# Nanobody mutations at the surface of a RiboL-PSP-HEPN protein

The nanobody covers a surface where the target's N-terminal segment meets an internal helix and the C-terminal helix and tail. The target is a RiboL-PSP-HEPN domain-containing protein from Pseudomonadota. All structures and binding outcomes here come from computation, not experiment.

Target sequence: MTNCFVATDEFLSSLDTIETVAQSLSSPAALKPSQLASTNAISCSIIVLLSGYFESYLKNIIKEHIESINDLNKPLTIIPLNMQLKHYSGGADALVSASKKDKKLKSTSISQDLTRRLGSLDQSKYYLAWESFANTKSNPGAETISMLFSGLEIEKGWNLINDLNKSHGRLDMFLTSFIEMRNVCAHTGRHQTPPSGADLLDYIDKFRTLGGCIDMAIGVRLAEFSQP

Starting nanobody: QVQLVESGGGLVQAGGSLRLSCAASGRTSSLFVMGWFRQAPGKEREFVAAIWLNGGITYYADSVKGRFTISRDNAKNTVYLQMNSLKPEDTAVYYCAAAKRGKYVYFPKYYDYWGQGTQVTVSS

Folding the sequences together gives this model.
Amino acid sequence: MTNCFVATDEFLSSLDTIETVAQSLSSPAALKPSQLASTNAISCSIIVLLSGYFESYLKNIIKEHIESINDLNKPLTIIPLNMQLKHYSGGADALVSASKKDKKLKSTSISQDLTRRLGSLDQSKYYLAWESFANTKSNPGAETISMLFSGLEIEKGWNLINDLNKSHGRLDMFLTSFIEMRNVCAHTGRHQTPPSGADLLDYIDKFRTLGGCIDMAIGVRLAEFSQP
Amino acid sequence: QVQLVESGGGLVQAGGSLRLSCAASGRTSSLFVMGWFRQAPGKEREFVAAIWLNGGITYYADSVKGRFTISRDNAKNTVYLQMNSLKPEDTAVYYCAAAKRGKYVYFPKYYDYWGQGTQVTVSS
């Protein structure tokens, strides 16, 4: 099944790959006492990997969305001031970060990237730097999604996601709980109460739903920008 | 890989109604959006309406909003355009179109598949 954005199809495909492994963790062989340490380690690894896939997805769908807006060839007046300022703010942060690493710009590619990231929006056509809208802060949790949506001028993003979600309970509560578990798994390599294979399959299904809702919410916003 | 067949065009008096149908066949599971465009003689193809096949979100051109309704029957892979309060300015060849992505619903160049067109003529 295709979605509004290629990034969403790729994310869902990544989940299909993990699902096969999660299914094997429910087998009688995986539940034997002699296998519990391995099964629990694999569960923790899947949690970390799911979080990584989801964070990459958030960046990729925002990249695709911003690049799609740039390709519209419309006057700068369609870009809300908040988004224009976010473009420049992100470029300024990139400049400060680059100068701190080496105190000097030593690479032509770094200088060329900063020219793009700080590029003027005062022309008859614009180029927004997608990186300025896609800062997940290495934490793809519910508050991060709210922040990312607000940067795209999608207010009350979780209300919209909950309205689109027909299959599950509060996805923001799921994601908050999931990220807390990911943090334990990532720091210790284990969890005192690791998720079962069935729990992992439930998480994968919830991520599929969340991905679809994010796809539709951002897609509606893109349609608004593209309106003649 | 996907074929689109329009039906339901014809001649109608101003103020009348028509219902257009577009049946999709082939690899229809790859489709995200179906829509309608129209082209009057000497004019460029213009957007009329579109529907996302997942979620049912609809889009309309301002010139037809309130008069036209797009709908779908996913079991039949068919999209309908109910056209009410027709005006002579609605006279055009109406084309069904479909796309794998829904991010550019208003622009004909982003639709992957096109029907043959059906003539709608509104007499005054």

Numbering is sequential along each chain. Every candidate carries mutations in the nanobody and is compared with the parent sequence, the best design so far.

## K to Q at position 100

Computed binding is essentially unaltered. This CDR3 residue hydrogen-bonds to target T2 through its backbone, as does glutamine, which may explain the tolerance. The parent sequence stays.

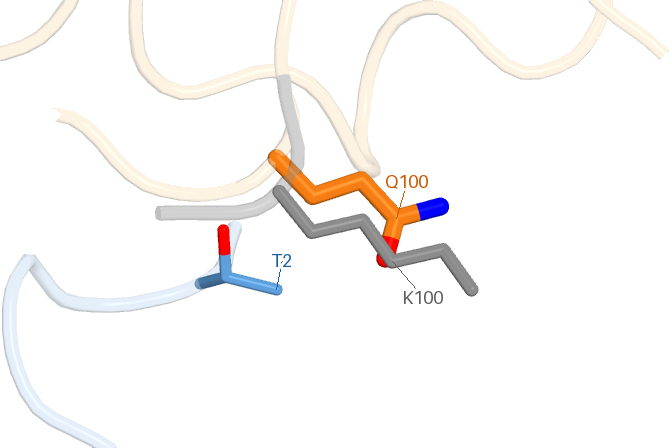
K to Q at position 100 beside target T2, with the old side chain gray, the new one orange and target residues blue. The close-ups each come from a single predicted structure, whose polar contacts are dashed; the text counts only contacts that most of the models share.

## Y to F at position 104, Y to L at 106 and F to L at 107

This candidate is predicted to bind far worse and is dropped. In the parent's CDR3, Y104 touches target S68 and L72, Y106 lies along target S226 to P228, and F107 meets target S226. The candidate cannot be placed reliably, and no single mutation can be blamed.

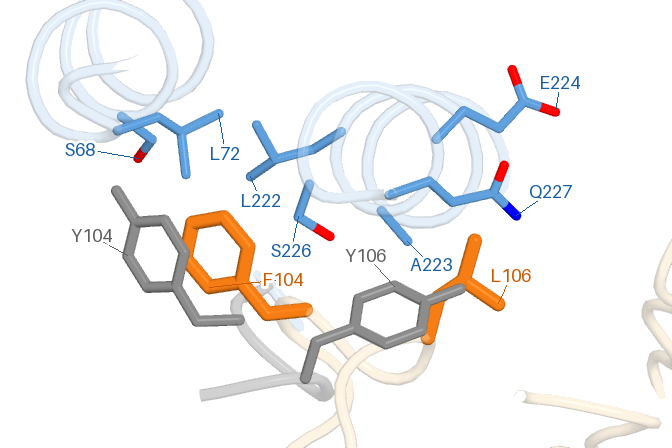
Y to F at position 104 and Y to L at 106, near target S68, L72, S226 and Q227.

## Y to R at position 104

Modeling suggests that arginine greatly loosens binding, so tyrosine stays. The parent's Y104 rests against target S68 and L72 and hydrogen-bonds to the S68 backbone. A flexible, charged side chain may suit this partly nonpolar site poorly, although the candidate's binding geometry is uncertain.

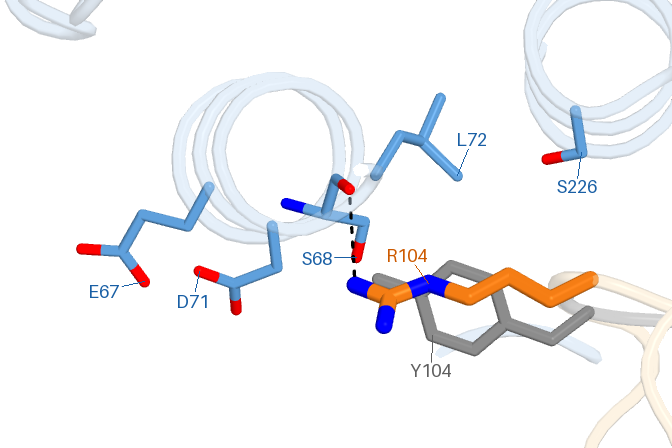
Y to R at position 104, near target S68, D71 and L72.

## K to R at position 100, Y to H at 104 and V to P at 105

The calculation gives tighter binding, and this candidate becomes the parent sequence. Binder R100 keeps the backbone bond to target T2. H104 preserves the tyrosine's contacts and adds target L222 and S226, spanning two helices. P105 rests on target A223, where valine had no steady contact, while binder K103 loses its hydrogen bond to target S68. Broader packing and a stiffer loop may help, but the three contributions cannot be separated.

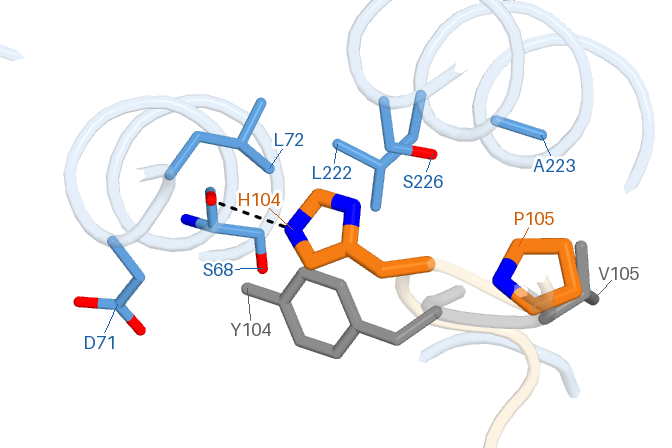
Y to H at position 104 and V to P at 105, with target S68, L72, L222, A223 and S226.

## I to L at position 57, Y to I at 59 and P to S at 105

Against the parent sequence, predicted binding is far worse, and none of these mutations is kept. The replaced residues all lie against the target's C-terminal helix, I57 on M216 and the other two on A223. No dependable arrangement emerges to show which change matters.

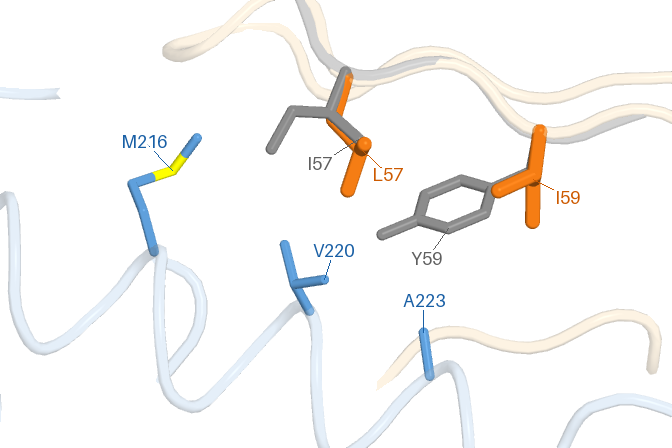
I to L at position 57 and Y to I at 59, laid onto the parent's pose beside target M216, V220 and A223.

## H to N at position 104

The modeled complex points to looser binding, so histidine remains. Asparagine still touches target S226 but gives up S68, L72 and L222, including the hydrogen bond to the S68 backbone. The small amide probably cannot span the two helices as a ring does.

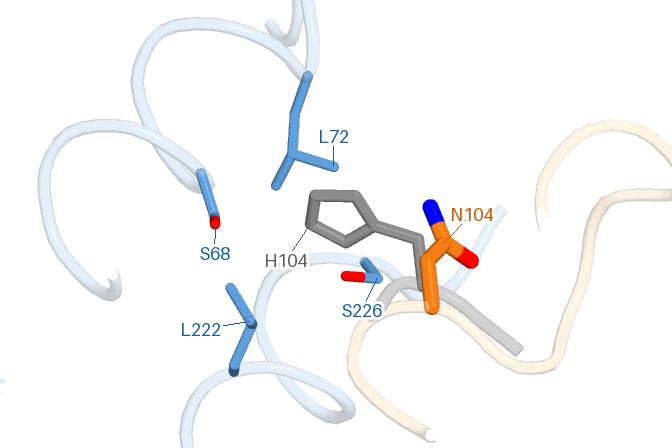
H to N at position 104, among target S68, L72, L222 and S226.

## F to V at position 32

Computed binding is much weaker, and the mutation is discarded. F32 in CDR1 covers target N3 and C4. Valine may be too short to reach them, though no reliable structure is available to check this.

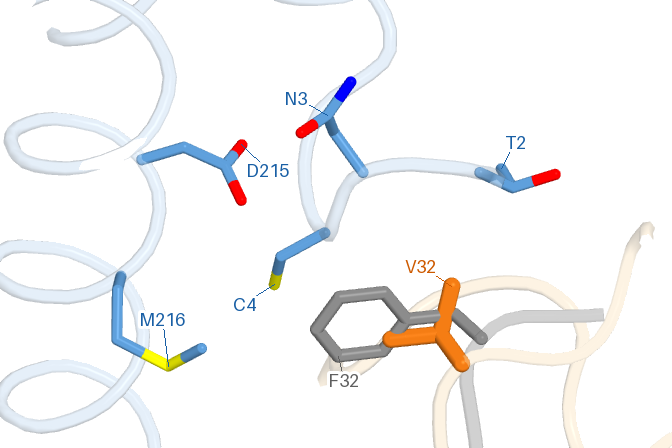
F to V at position 32, near target N3, C4 and M216.

## Y to N at position 106

The prediction rates this candidate far below the parent sequence, which stays. Binder Y106 lies against target Q227 and P228. Aromatic rings stack well on proline, so losing the ring is a plausible cause, but the candidate's own contacts are uncertain.

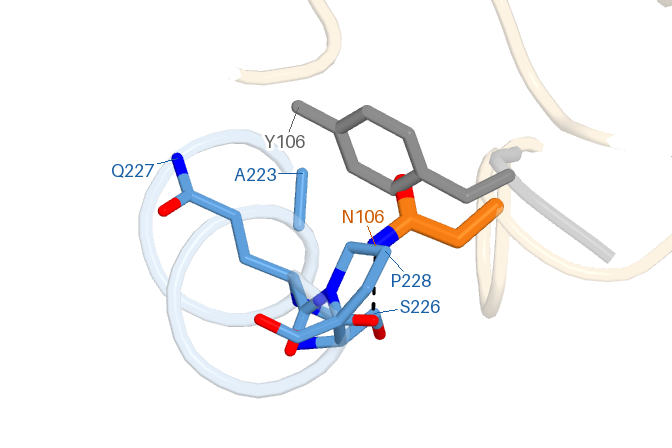
Y to N at position 106, beside target S226, Q227 and P228.

## F to L at position 107

The model suggests that leucine tightens binding, and it is carried forward. Both side chains touch target S226, so the contacts do not explain the gain. The same mutation appears in the discarded CDR3 triple, showing how a combined result can hide a useful change.

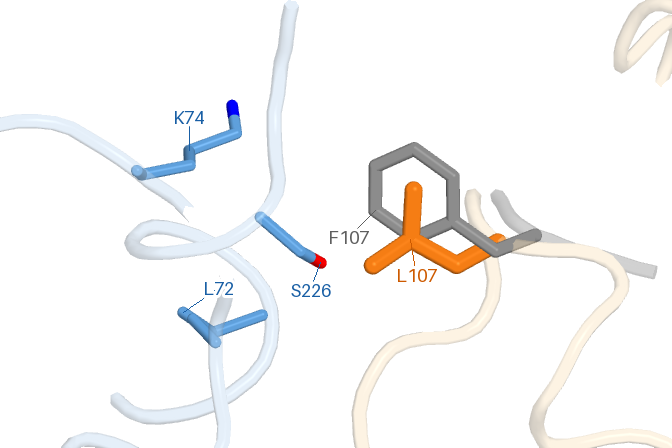
F to L at position 107, with target L72, K74 and S226.

## Y to I at position 59

Binding is computed to weaken, and tyrosine is retained. Y59 in CDR2 rests on target A223, whereas isoleucine finds no steady partner. Nearby, binder W52 trades target C4 and G219 for A223. The tyrosine may both reach the helix and help position the tryptophan.

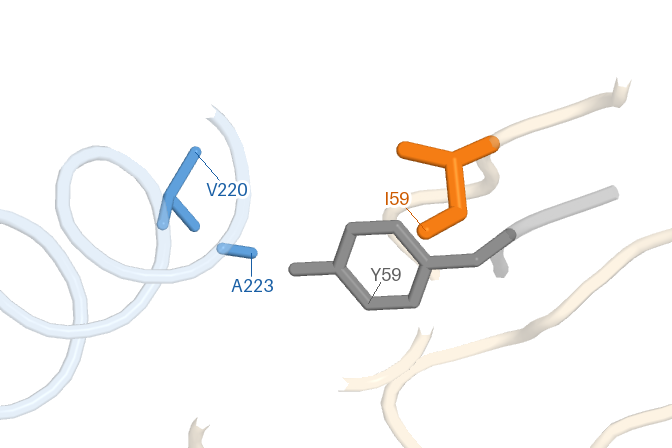
Y to I at position 59, beside target V220 and A223.

## K to Y at position 103

This candidate is predicted to bind better and becomes the parent sequence. Binder K103 starts out with a salt bridge to target E64, but by this stage touches only target L222. Tyrosine fits against target F5, E64, S68 and L222 and hydrogen-bonds to E64, while binder H104 gains a hydrogen bond to target S226. A ring with a polar tip appears well suited to this hydrophobic site with an acidic edge.

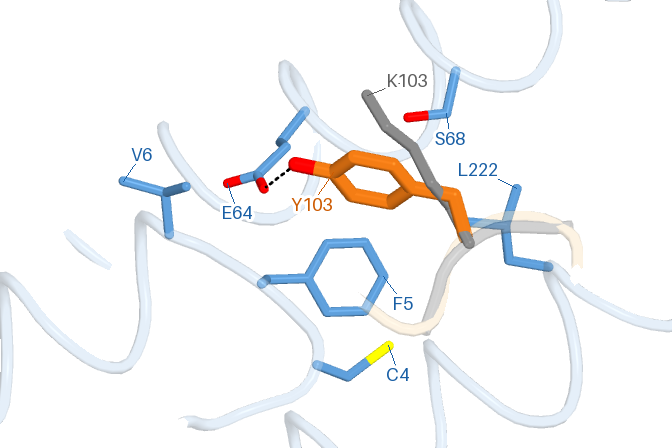
K to Y at position 103, among target F5, E64, S68 and L222.

## N to M at position 54

The modeled complex indicates little change in binding, so asparagine stays. Methionine keeps this CDR2 position's contact with target M1 and adds N3. Extra contact with a probably mobile chain end may be worth little.

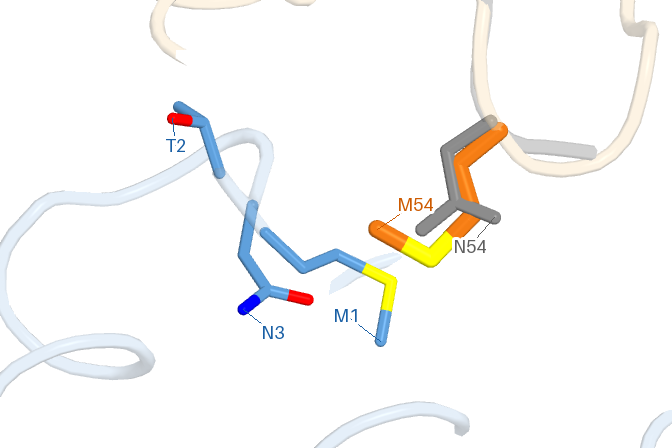
N to M at position 54, beside target M1, T2 and N3.

## S to F at position 30, F to L at 32 and Y to F at 106

The calculation yields much weaker binding, and the candidate is set aside. Binder F30 keeps the backbone bond to target T2, and F106 still covers the target's tail, but L32 loses target N3. Binder R101 and G102 also lose their hydrogen bonds to the backbone of target F5 and C4. A disturbed hold on the N-terminal segment seems likely, though no mutation is isolated.

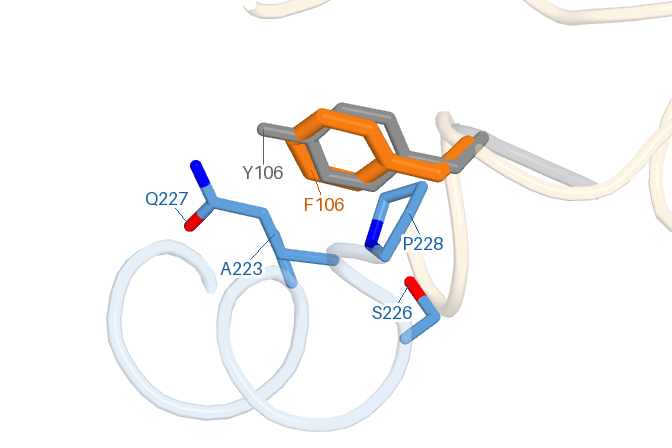
Y to F at position 106, with target A223, S226, Q227 and P228.

## Y to T at position 103

Compared with the parent sequence, this candidate is expected to bind far worse and is not kept. Threonine still touches target F5 and L222 but loses E64 and S68. The hydrogen bond from binder H104 to target S226 and the salt bridge from binder K109 to target D71 also disappear. A hydroxyl without the ring's reach is apparently insufficient.

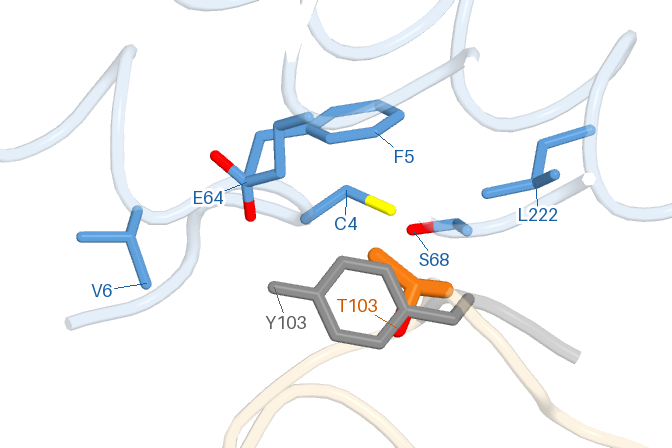
Y to T at position 103, among target F5, E64, S68 and L222.

## Y to D at position 59

Modeling suggests that aspartate loosens binding sharply, and the parent sequence stands. It replaces packing against target A223 with a hydrogen bond to target Q227, while binder W52 loses target M216, G219 and V220. As with isoleucine, removing the ring seems to unsettle CDR2's nonpolar contacts.

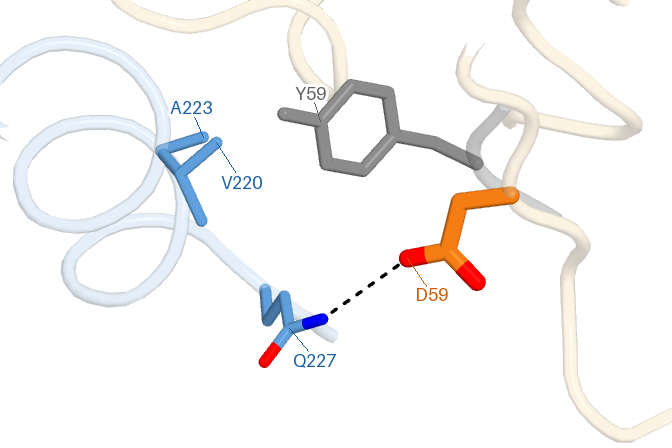
Y to D at position 59, near target V220, A223 and Q227.

## What the predictions favor

The best design is predicted to bind far better than the start, with a confidently modeled interface. It carries K to R at position 100, K to Y at 103, Y to H at 104, V to P at 105 and F to L at 107.

Final nanobody: QVQLVESGGGLVQAGGSLRLSCAASGRTSSLFVMGWFRQAPGKEREFVAAIWLNGGITYYADSVKGRFTISRDNAKNTVYLQMNSLKPEDTAVYYCAAARRGYHPYLPKYYDYWGQGTQVTVSS

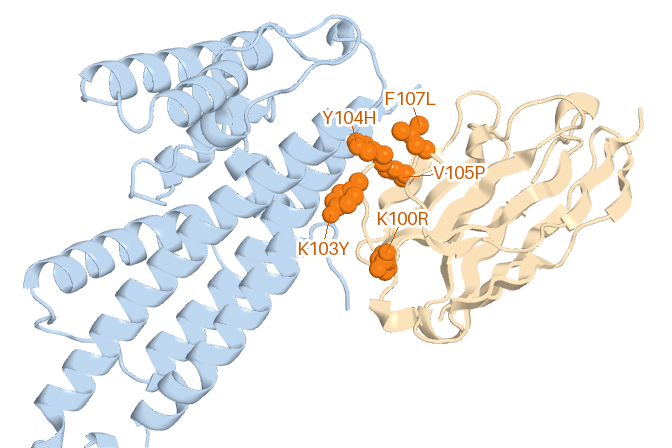
The final complex, with the target pale blue, the nanobody pale orange and side chains that differ from the start as orange spheres.

The predictions favor a CDR3 that spans the target's helices with rings able to hydrogen-bond: tyrosine at 103 reaching target E64, and histidine at 104 between target S68 and S226. Leucine is preferred to phenylalanine at 107, while R100 and P105 are supported only as part of a combination. Binder R101 and G102, never mutated, hold the target's N-terminal backbone, and R101 also pairs with target D9.

Around this core, the models favor aromatic binder residues: F32 on target N3 and C4, W52 and Y59 on the C-terminal helix, and Y106 on the tail. Binder positions 54 and 100 tolerate the substitutions tried. The changes to avoid are smaller, nonaromatic side chains at 32, 59, 103, 104 and 106, and arginine at 104.